The target was a DUF7660 domain-containing protein from Nonomuraea, possibly a single domain of it. Its site was a mostly helical surface, rich in aromatic side chains and completed by neighbouring loops.

Target sequence: MNLYQQADQVVTRQDLARLIAAMAEAAESPESSNWENITLPQFLEALAAWTDGMDGYFRNQGMAEPEQPSWWLIAQMLTAATIYE

Starting binder, a 126-residue nanobody: DVQLVESGGGLVQAGGSLRLSCAASGFTLIGGFMYWGRQAPGKGREWVSGILLDDGNTAYASSVKGRFTISRDNAKNTLYLQMNNLKPEDTALYYCVKPASFLYGLYYGSEDYSYWGQGTQVTVSS

Co-folded model of the target and the binder:
């Protein structure tokens, strides 16, 4: 199961912690990762941009963005930051 | 091990109703995104309705909004599409899809690692 599939199954804080640990491990092998944002500044810039603009992605699916944060939403933000932009 | 099996299609007169089911196995309906699509004879695939399994948020194509309702039953691990006031233009093969990820639109396009049902035929006569 890749990180993006794992992120979709995040429900609890512990699920999110396991996802983040898996992301940290994947970041140690950038050649085997499909990440576009491989430095800390690139990742944080992408995370900020996604967080600011993710309503557009929801709207493209015909949905409003969630009104409340959730562990699932945070998982989506973190994994989007690896490839966004 | 992931399998999606649709049922509930059939022949119905215009104005009638049908409820489609998509029985899922190999995963639970607790996270991510699922949707119904359809394909009419000689036409491309059309997205019909989706549900975000995290909070139950739903979306509908404009052509079906107000007539179709997507829902799920977690105890039965089943996705539903209630179709009311059916029209001849609703005639199509209806299928459910579980994309590998909600972010599939960012990840090399749309086709990798998604799970598709075989579909169930809906035919609406006038």

All structures here were predicted, and every binding outcome was computed from them, not measured. Numbering is sequential along each chain and follows no antibody scheme.

At the start, the binder's CDR3 loop lay against target Tyr4, Trp50 and Tyr57, and its Lys98 formed a salt bridge with target Asp8. CDR2 covered target Met63 and Trp72, while CDR1 reached target Asp8, Val11 and Met63.

Step 1 combined Leu106Glu, Tyr108Lys and Tyr115Phe in CDR3. Leu106 had rested against target Trp50, Tyr57, Ile83 and Tyr84, while neither tyrosine had a steady partner. Binding-wise, the variant was predicted to be impaired. It could not be placed reliably on the target, but a carboxylate would plausibly suit that hydrophobic patch poorly.

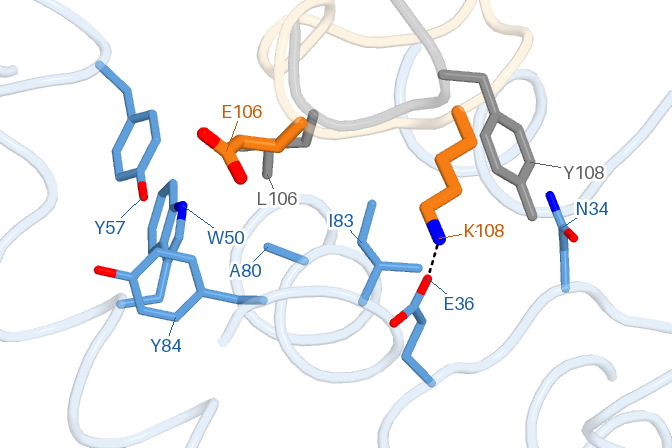
Leu106Glu and Tyr108Lys near target Trp50, Tyr57, Ile83 and Tyr84, with old side chains gray, new ones orange and target residues blue. Only one of the repeated predictions is pictured each time, with dashes for its possible hydrogen bonds; a bond that most other predictions lack is treated as absent in the text.

Step 2 paired Leu52Phe in CDR2 with Tyr113Arg in CDR3. Leu52 had packed against target Met63 and Trp72, and Tyr113 had grazed target Asn2. This binder was a weaker predicted hit than the running best. Its pose was uncertain, so crowding by the larger ring at 52 was only a possibility.

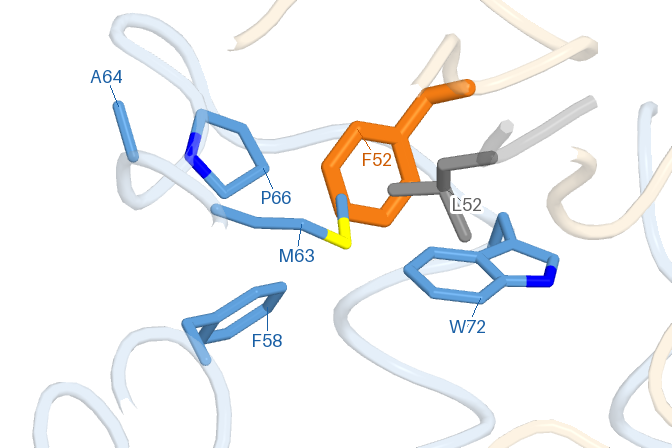
Leu52Phe beside target Phe58, Met63 and Trp72.

Step 3 made Asp54Tyr, Leu103Trp and Leu106Met. In CDR2, Asp54 had hydrogen-bonded to target Ser70 and touched Trp72. In CDR3, Leu103 had met target Trp50, Thr79 and Ala80, beside the patch under Leu106. The mutations left computed binding about as it was and were not kept. Tyr54 contacted target Val11, Ser70 and Trp72, Trp103 spread to target Tyr4, Tyr57 and Ile83, and Met106 shifted toward target Gln61. The loss of backbone hydrogen bonds to target Tyr57 may have offset the added packing.

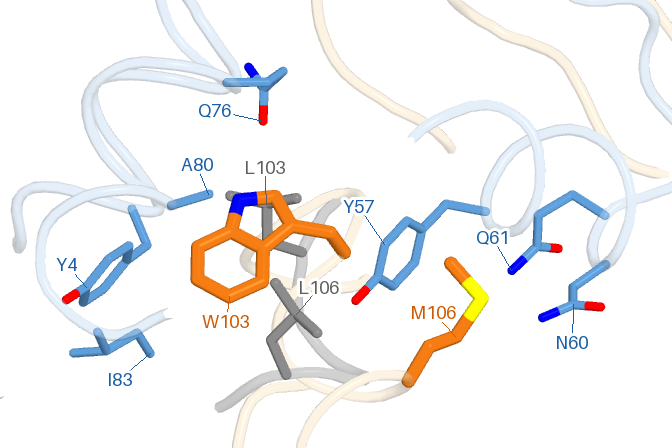
Leu103Trp and Leu106Met among target Tyr4, Tyr57, Gln61 and Ile83.

Step 4 altered CDR2 with Gly50Ser, Asp54Pro and Asp55Arg. Gly50 and Asp55 had brushed target Met63 and Pro66 respectively, and Asp54 had bonded to target Ser70. Set against the running best, the variant showed inferior predicted binding. No dependable pose emerged, though proline cannot make that side-chain bond and may have strained the loop.

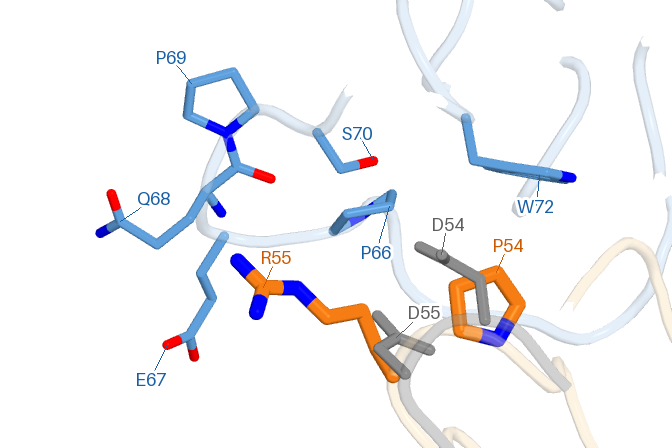
Asp54Pro and Asp55Arg near target Pro66, Ser70 and Trp72.

Step 5 introduced Asn57Asp and Leu103Val. Asn57 in CDR2 had hydrogen-bonded to the backbone of target Ala64, and Leu103 had lain against target Trp50, Thr79 and Ala80. Modelled binding was impaired, and the new contacts were unresolved. If the asparagine had donated its bond to a carbonyl, aspartate could not have replaced it.

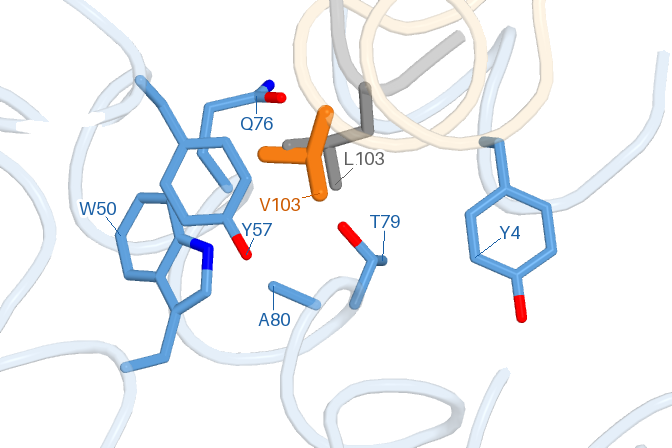
Leu103Val beside target Trp50, Thr79 and Ala80.

Step 6 joined Gly32Phe in CDR1 to Phe102Ile in CDR3. Both backbones had hydrogen-bonded to target Asp8. Phe102 had also bonded to target Tyr57 and nestled among Tyr57, Phe58 and Trp72. The result was a far weaker predicted hit, with no trustworthy pose. Either bulk at a close backbone contact or loss of the aromatic ring could have been responsible.

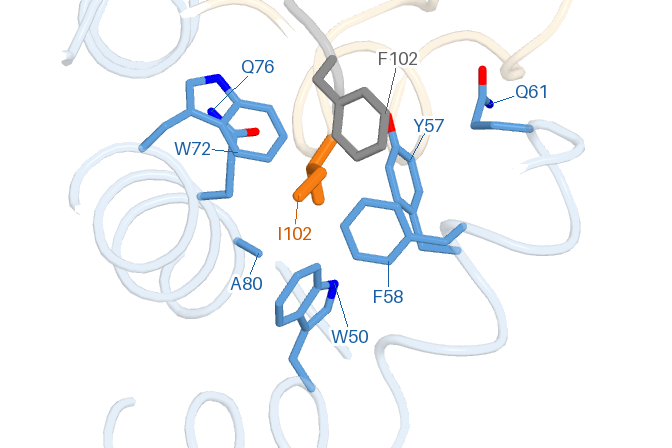
Phe102Ile among target Trp50, Tyr57, Phe58 and Trp72.

Step 7 tried Gly32Asp, Ala59Trp and Leu103Phe. Gly32 had bonded to target Asp8, Ala59 in CDR2 had sat against target Gly62 and Met63, and Leu103 had met target Trp50, Thr79 and Ala80. Together the mutations greatly weakened predicted binding. With the placement uncertain, repulsion from target Asp8 and crowding at binder position 59 remained conjectures.

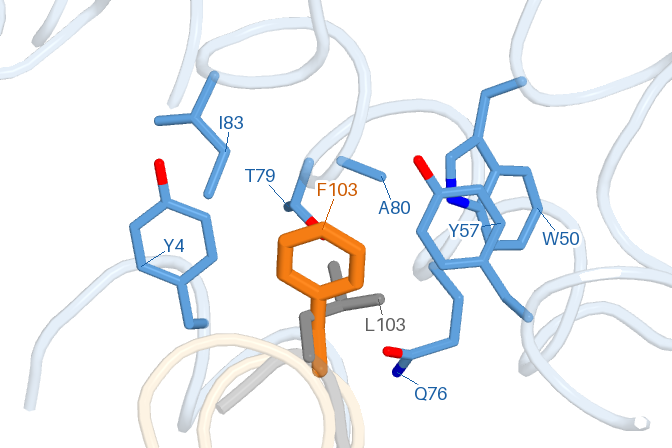
Leu103Phe near target Trp50, Thr79 and Ala80.

Step 8 comprised Ala59Asp, Leu106Ile and Tyr115Thr. Ala59 had touched target Gly62 and Met63, Leu106 had covered the patch around target Trp50, and Tyr115 had lacked a stable contact. Against the running best, computed binding was far inferior. The model settled on no reliable arrangement, but a second large loss involving position 59 suggested that it needed a small, uncharged residue.

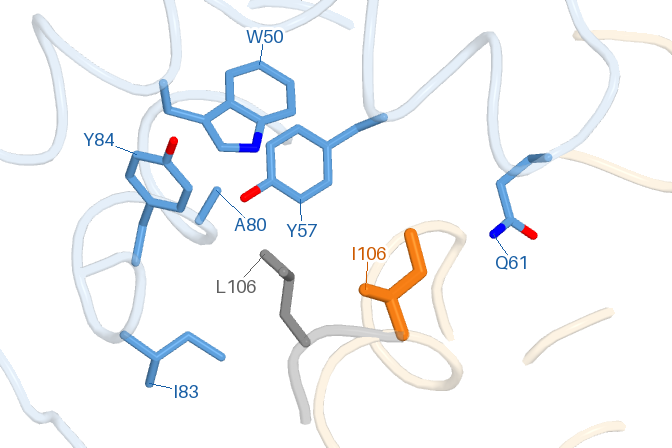
Leu106Ile beside target Trp50, Tyr57, Ile83 and Tyr84.

Step 9 brought Gly31Arg to CDR1 and Ala100Ile to CDR3. Gly31 had skimmed target Asp8, and Ala100 had leaned on target Gln5. Binding was predicted to be impaired. No reliable contacts were available to explain why, although arginine may have been too bulky at 31.

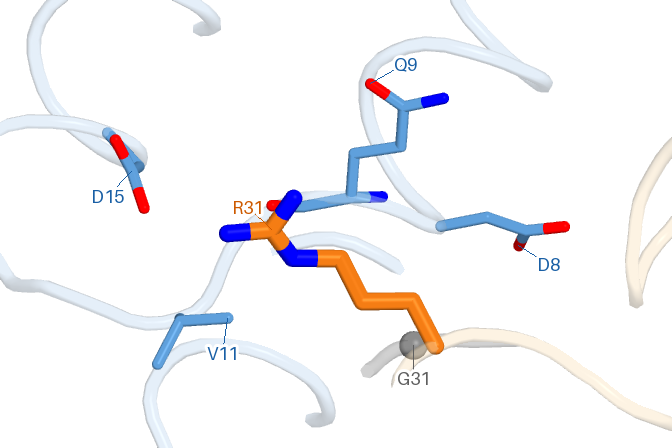
Gly31Arg near target Asp8, Gln9, Val11 and Asp15.

Step 10 applied Gly31Ala, Leu103Val and Gly105Leu. Gly31 had grazed target Asp8, Leu103 had met target Trp50, Thr79 and Ala80, and the backbone of Gly105 had bonded to target Tyr57. This binder was a stronger predicted hit and replaced the starting design as the running best. Ala31 lightly touched target Asp8, Val10, Val11 and Trp72, Val103 met target Tyr4, Trp50 and Ala80, and Leu105 brushed target Gln61. Binder Tyr104 gained target Tyr4 and Ile83, and Tyr107 gained target Tyr84, while Phe102 lost its backbone bonds. Broader hydrophobic packing by CDR3 may have outweighed that loss, though no single mutation could be credited.

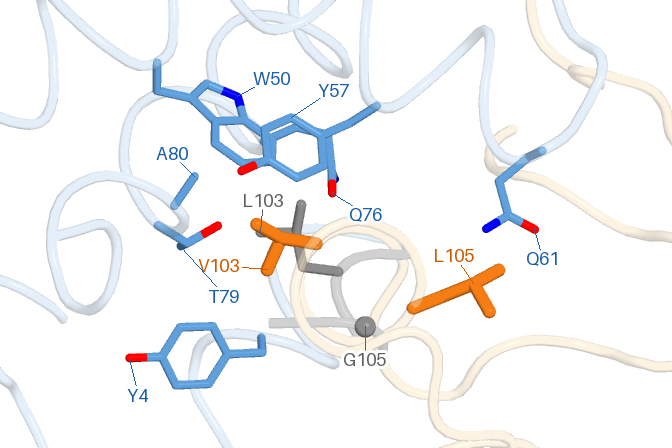
Leu103Val and Gly105Leu among target Tyr4, Trp50, Gln61 and Ala80.

Step 11 added Asp54Asn, Ala100Ile and Leu106Trp. In the running best, Asp54 had touched target Trp72, Ala100 had skimmed target Tyr4, Gln5 and Asp8, and Leu106 had met target Trp50, Tyr57 and Phe58. The mutations strengthened modelled binding and were carried forward. Asn54 stayed on target Trp72, Ile100 engaged target Gln5, and Trp106 spanned target Trp50, Tyr57, Ala80, Ile83 and Tyr84. Binder Phe102 regained its backbone bond to target Asp8. That bond and fuller coverage of the hydrophobic patch probably helped.

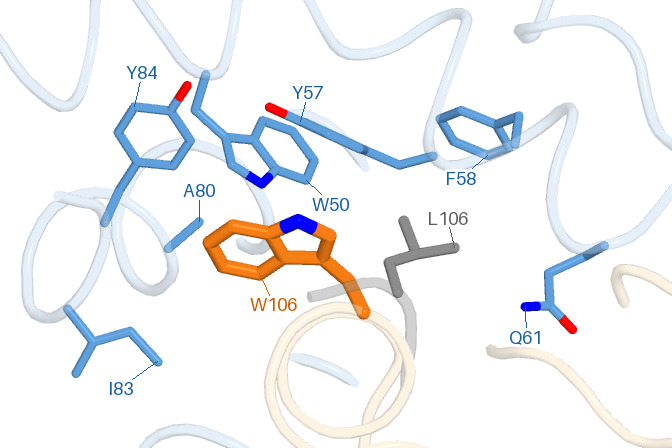
Leu106Trp beside target Trp50, Tyr57, Ile83 and Tyr84.

Step 12 made Asn54Asp, Tyr107Gln and Tyr108Phe. Asn54 had rested on target Trp72 and Tyr107 on target Ile83, while Tyr108 had no lasting partner. Compared with the running best, predicted binding was inferior. The replacements kept the same contacts, but binder Phe102 lost target Trp50 and Trp106 lost target Ile83. This suggested looser CDR3 packing without showing which mutation caused it.

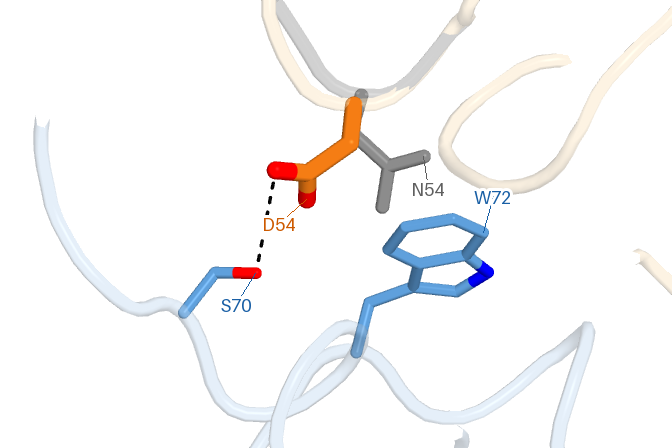
Asn54Asp near target Ser70 and Trp72.

Step 13 combined Gly50Ser, Leu52Ile and Ser101Met. Gly50 had brushed target Met63, Leu52 had met target Phe58, Met63 and Trp72, and Ser101 in CDR3 had touched target Tyr4 and Asp8. Computed binding was severely impaired. Ser50 found no steady partner, Ile52 kept target Trp72 but traded Phe58 and Met63 for Pro66, and Met101 retained only target Tyr4. Neighbouring CDR3 residues also lost contacts, so the altered shapes may have shifted the binder on the site.

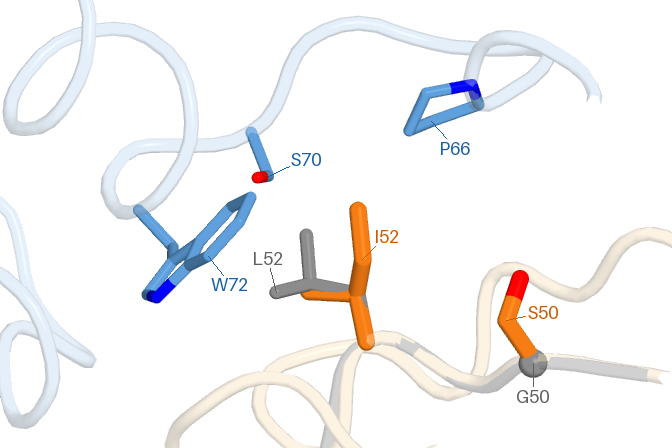
Leu52Ile and Gly50Ser near target Pro66, Ser70 and Trp72, with the old binder laid onto the new pose.

Step 14 paired Trp106Ser with Tyr107Leu. Trp106 had covered target Trp50, Tyr57, Ala80, Ile83 and Tyr84, whereas Tyr107 had reached only Ile83. This binder was a far stronger predicted hit and became the running best. Ser106 stayed against target Trp50 and Tyr57, and Leu107 now covered both, along with Ile83 and Tyr84. Binder Val103 gained target Trp50, while Tyr104 and Tyr108 gained target Ile83. The small serine probably made room for leucine to take over the patch, although neither mutation was tried alone.

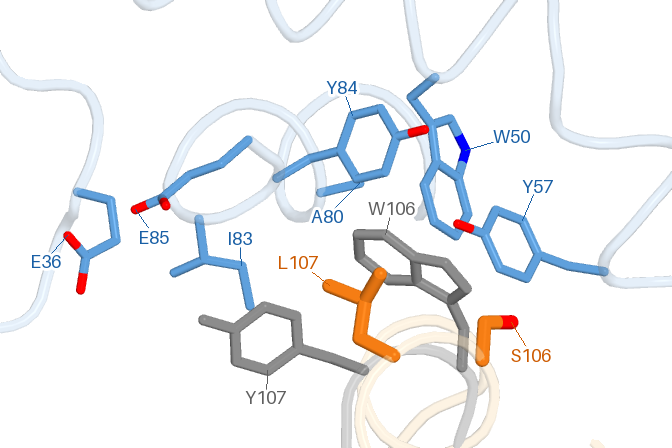
Trp106Ser and Tyr107Leu among target Trp50, Tyr57, Ile83 and Tyr84.

Step 15 introduced Asn57Asp, Pro99Val and Tyr104Leu. Asn57 had lain on target Met63, Pro99 in CDR3 had grazed target Asp8, and Tyr104 had bridged target Tyr4 and Ile83. The mutations weakened predicted binding. Asp57 only skimmed target Met63 and Pro66, Val99 still grazed target Asp8, and Leu104 kept target Tyr4 alone. Binder Val103 also lost target Ile83, so uncovering that residue may have cost more than new packing elsewhere returned.

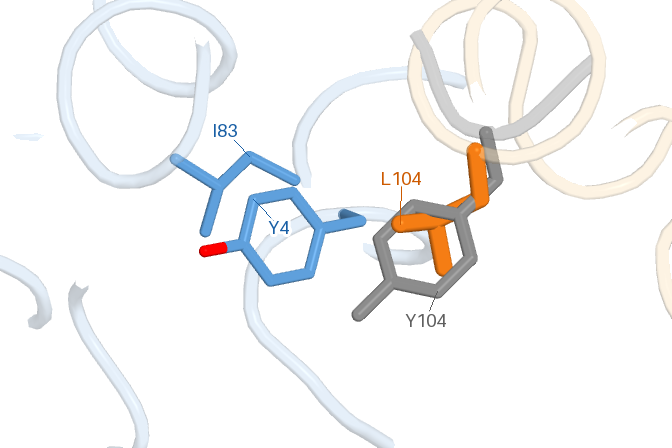
Tyr104Leu beside target Tyr4 and Ile83.

Step 16 tried Ile100Leu, Leu105Gly and Leu107Glu. Ile100 had lightly touched target Asn2, Tyr4, Gln5 and Asp8, Leu105 had met target Gln61, and Leu107 had filled the hydrophobic patch. Set against the running best, modelled binding was far inferior. Leu100 sat more closely on target Tyr4, Gln5 and Asp8, but Gly105 and Glu107 made no steady contact, and Phe102 lost its bond to target Asp8. Exchanging the leucine on the patch for a charged residue was a likely contributor.

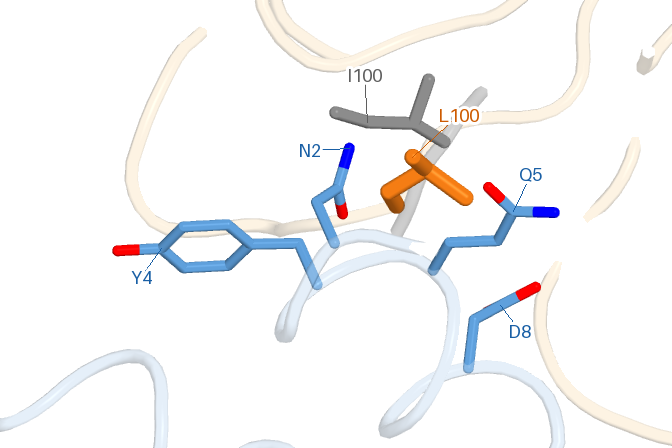
Ile100Leu near target Asn2, Tyr4, Gln5 and Asp8.

The overall best came from step 14, with a confidently modelled interface and far better predicted binding than the start. Relative to that start, it carried Gly31Ala, Asp54Asn, Ala100Ile, Leu103Val, Gly105Leu, Leu106Ser and Tyr107Leu.

Final sequence: DVQLVESGGGLVQAGGSLRLSCAASGFTLIAGFMYWGRQAPGKGREWVSGILLNDGNTAYASSVKGRFTISRDNAKNTLYLQMNNLKPEDTALYYCVKPISFVYLSLYGSEDYSYWGQGTQVTVSS

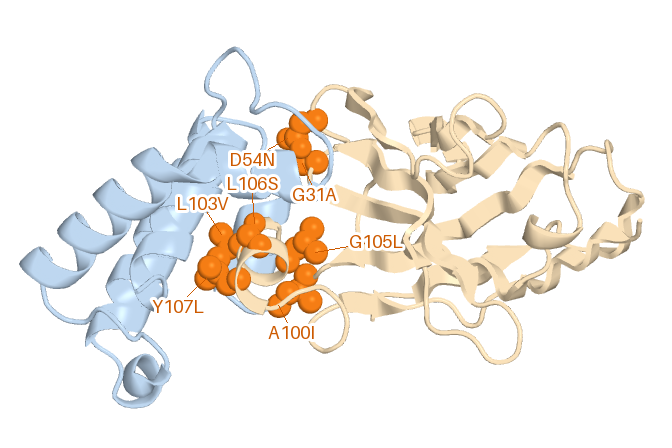
The whole final complex, with the target pale blue, the binder pale orange and side chains that differ from the start shown as orange spheres.

The predictions favored a CDR3 that spread hydrophobic side chains across target Trp50, Tyr57, Ile83 and Tyr84 and out to Tyr4. That meant aromatic residues at binder positions 102 and 104, a compact valine at 103, and a small residue at 106 paired with leucine at 107. Target Asp8 was the polar anchor, held by the binder's Lys98 and the backbone of Phe102. Around target Met63 and Trp72, the preferred binder had leucine at 52, neutral asparagines at 54 and 57, and alanine at 59.

The predictions disfavored variants with acidic residues at binder positions 57, 59, 106 or 107, bulky ones at 31, 59 or 101, or replacements for Gly32, Gly50, Leu52 or Phe102. Because mutations always came in groups, these preferences were inferences that depended on context: Leu103Val and Ala100Ile each appeared in a rejected variant before joining the best one.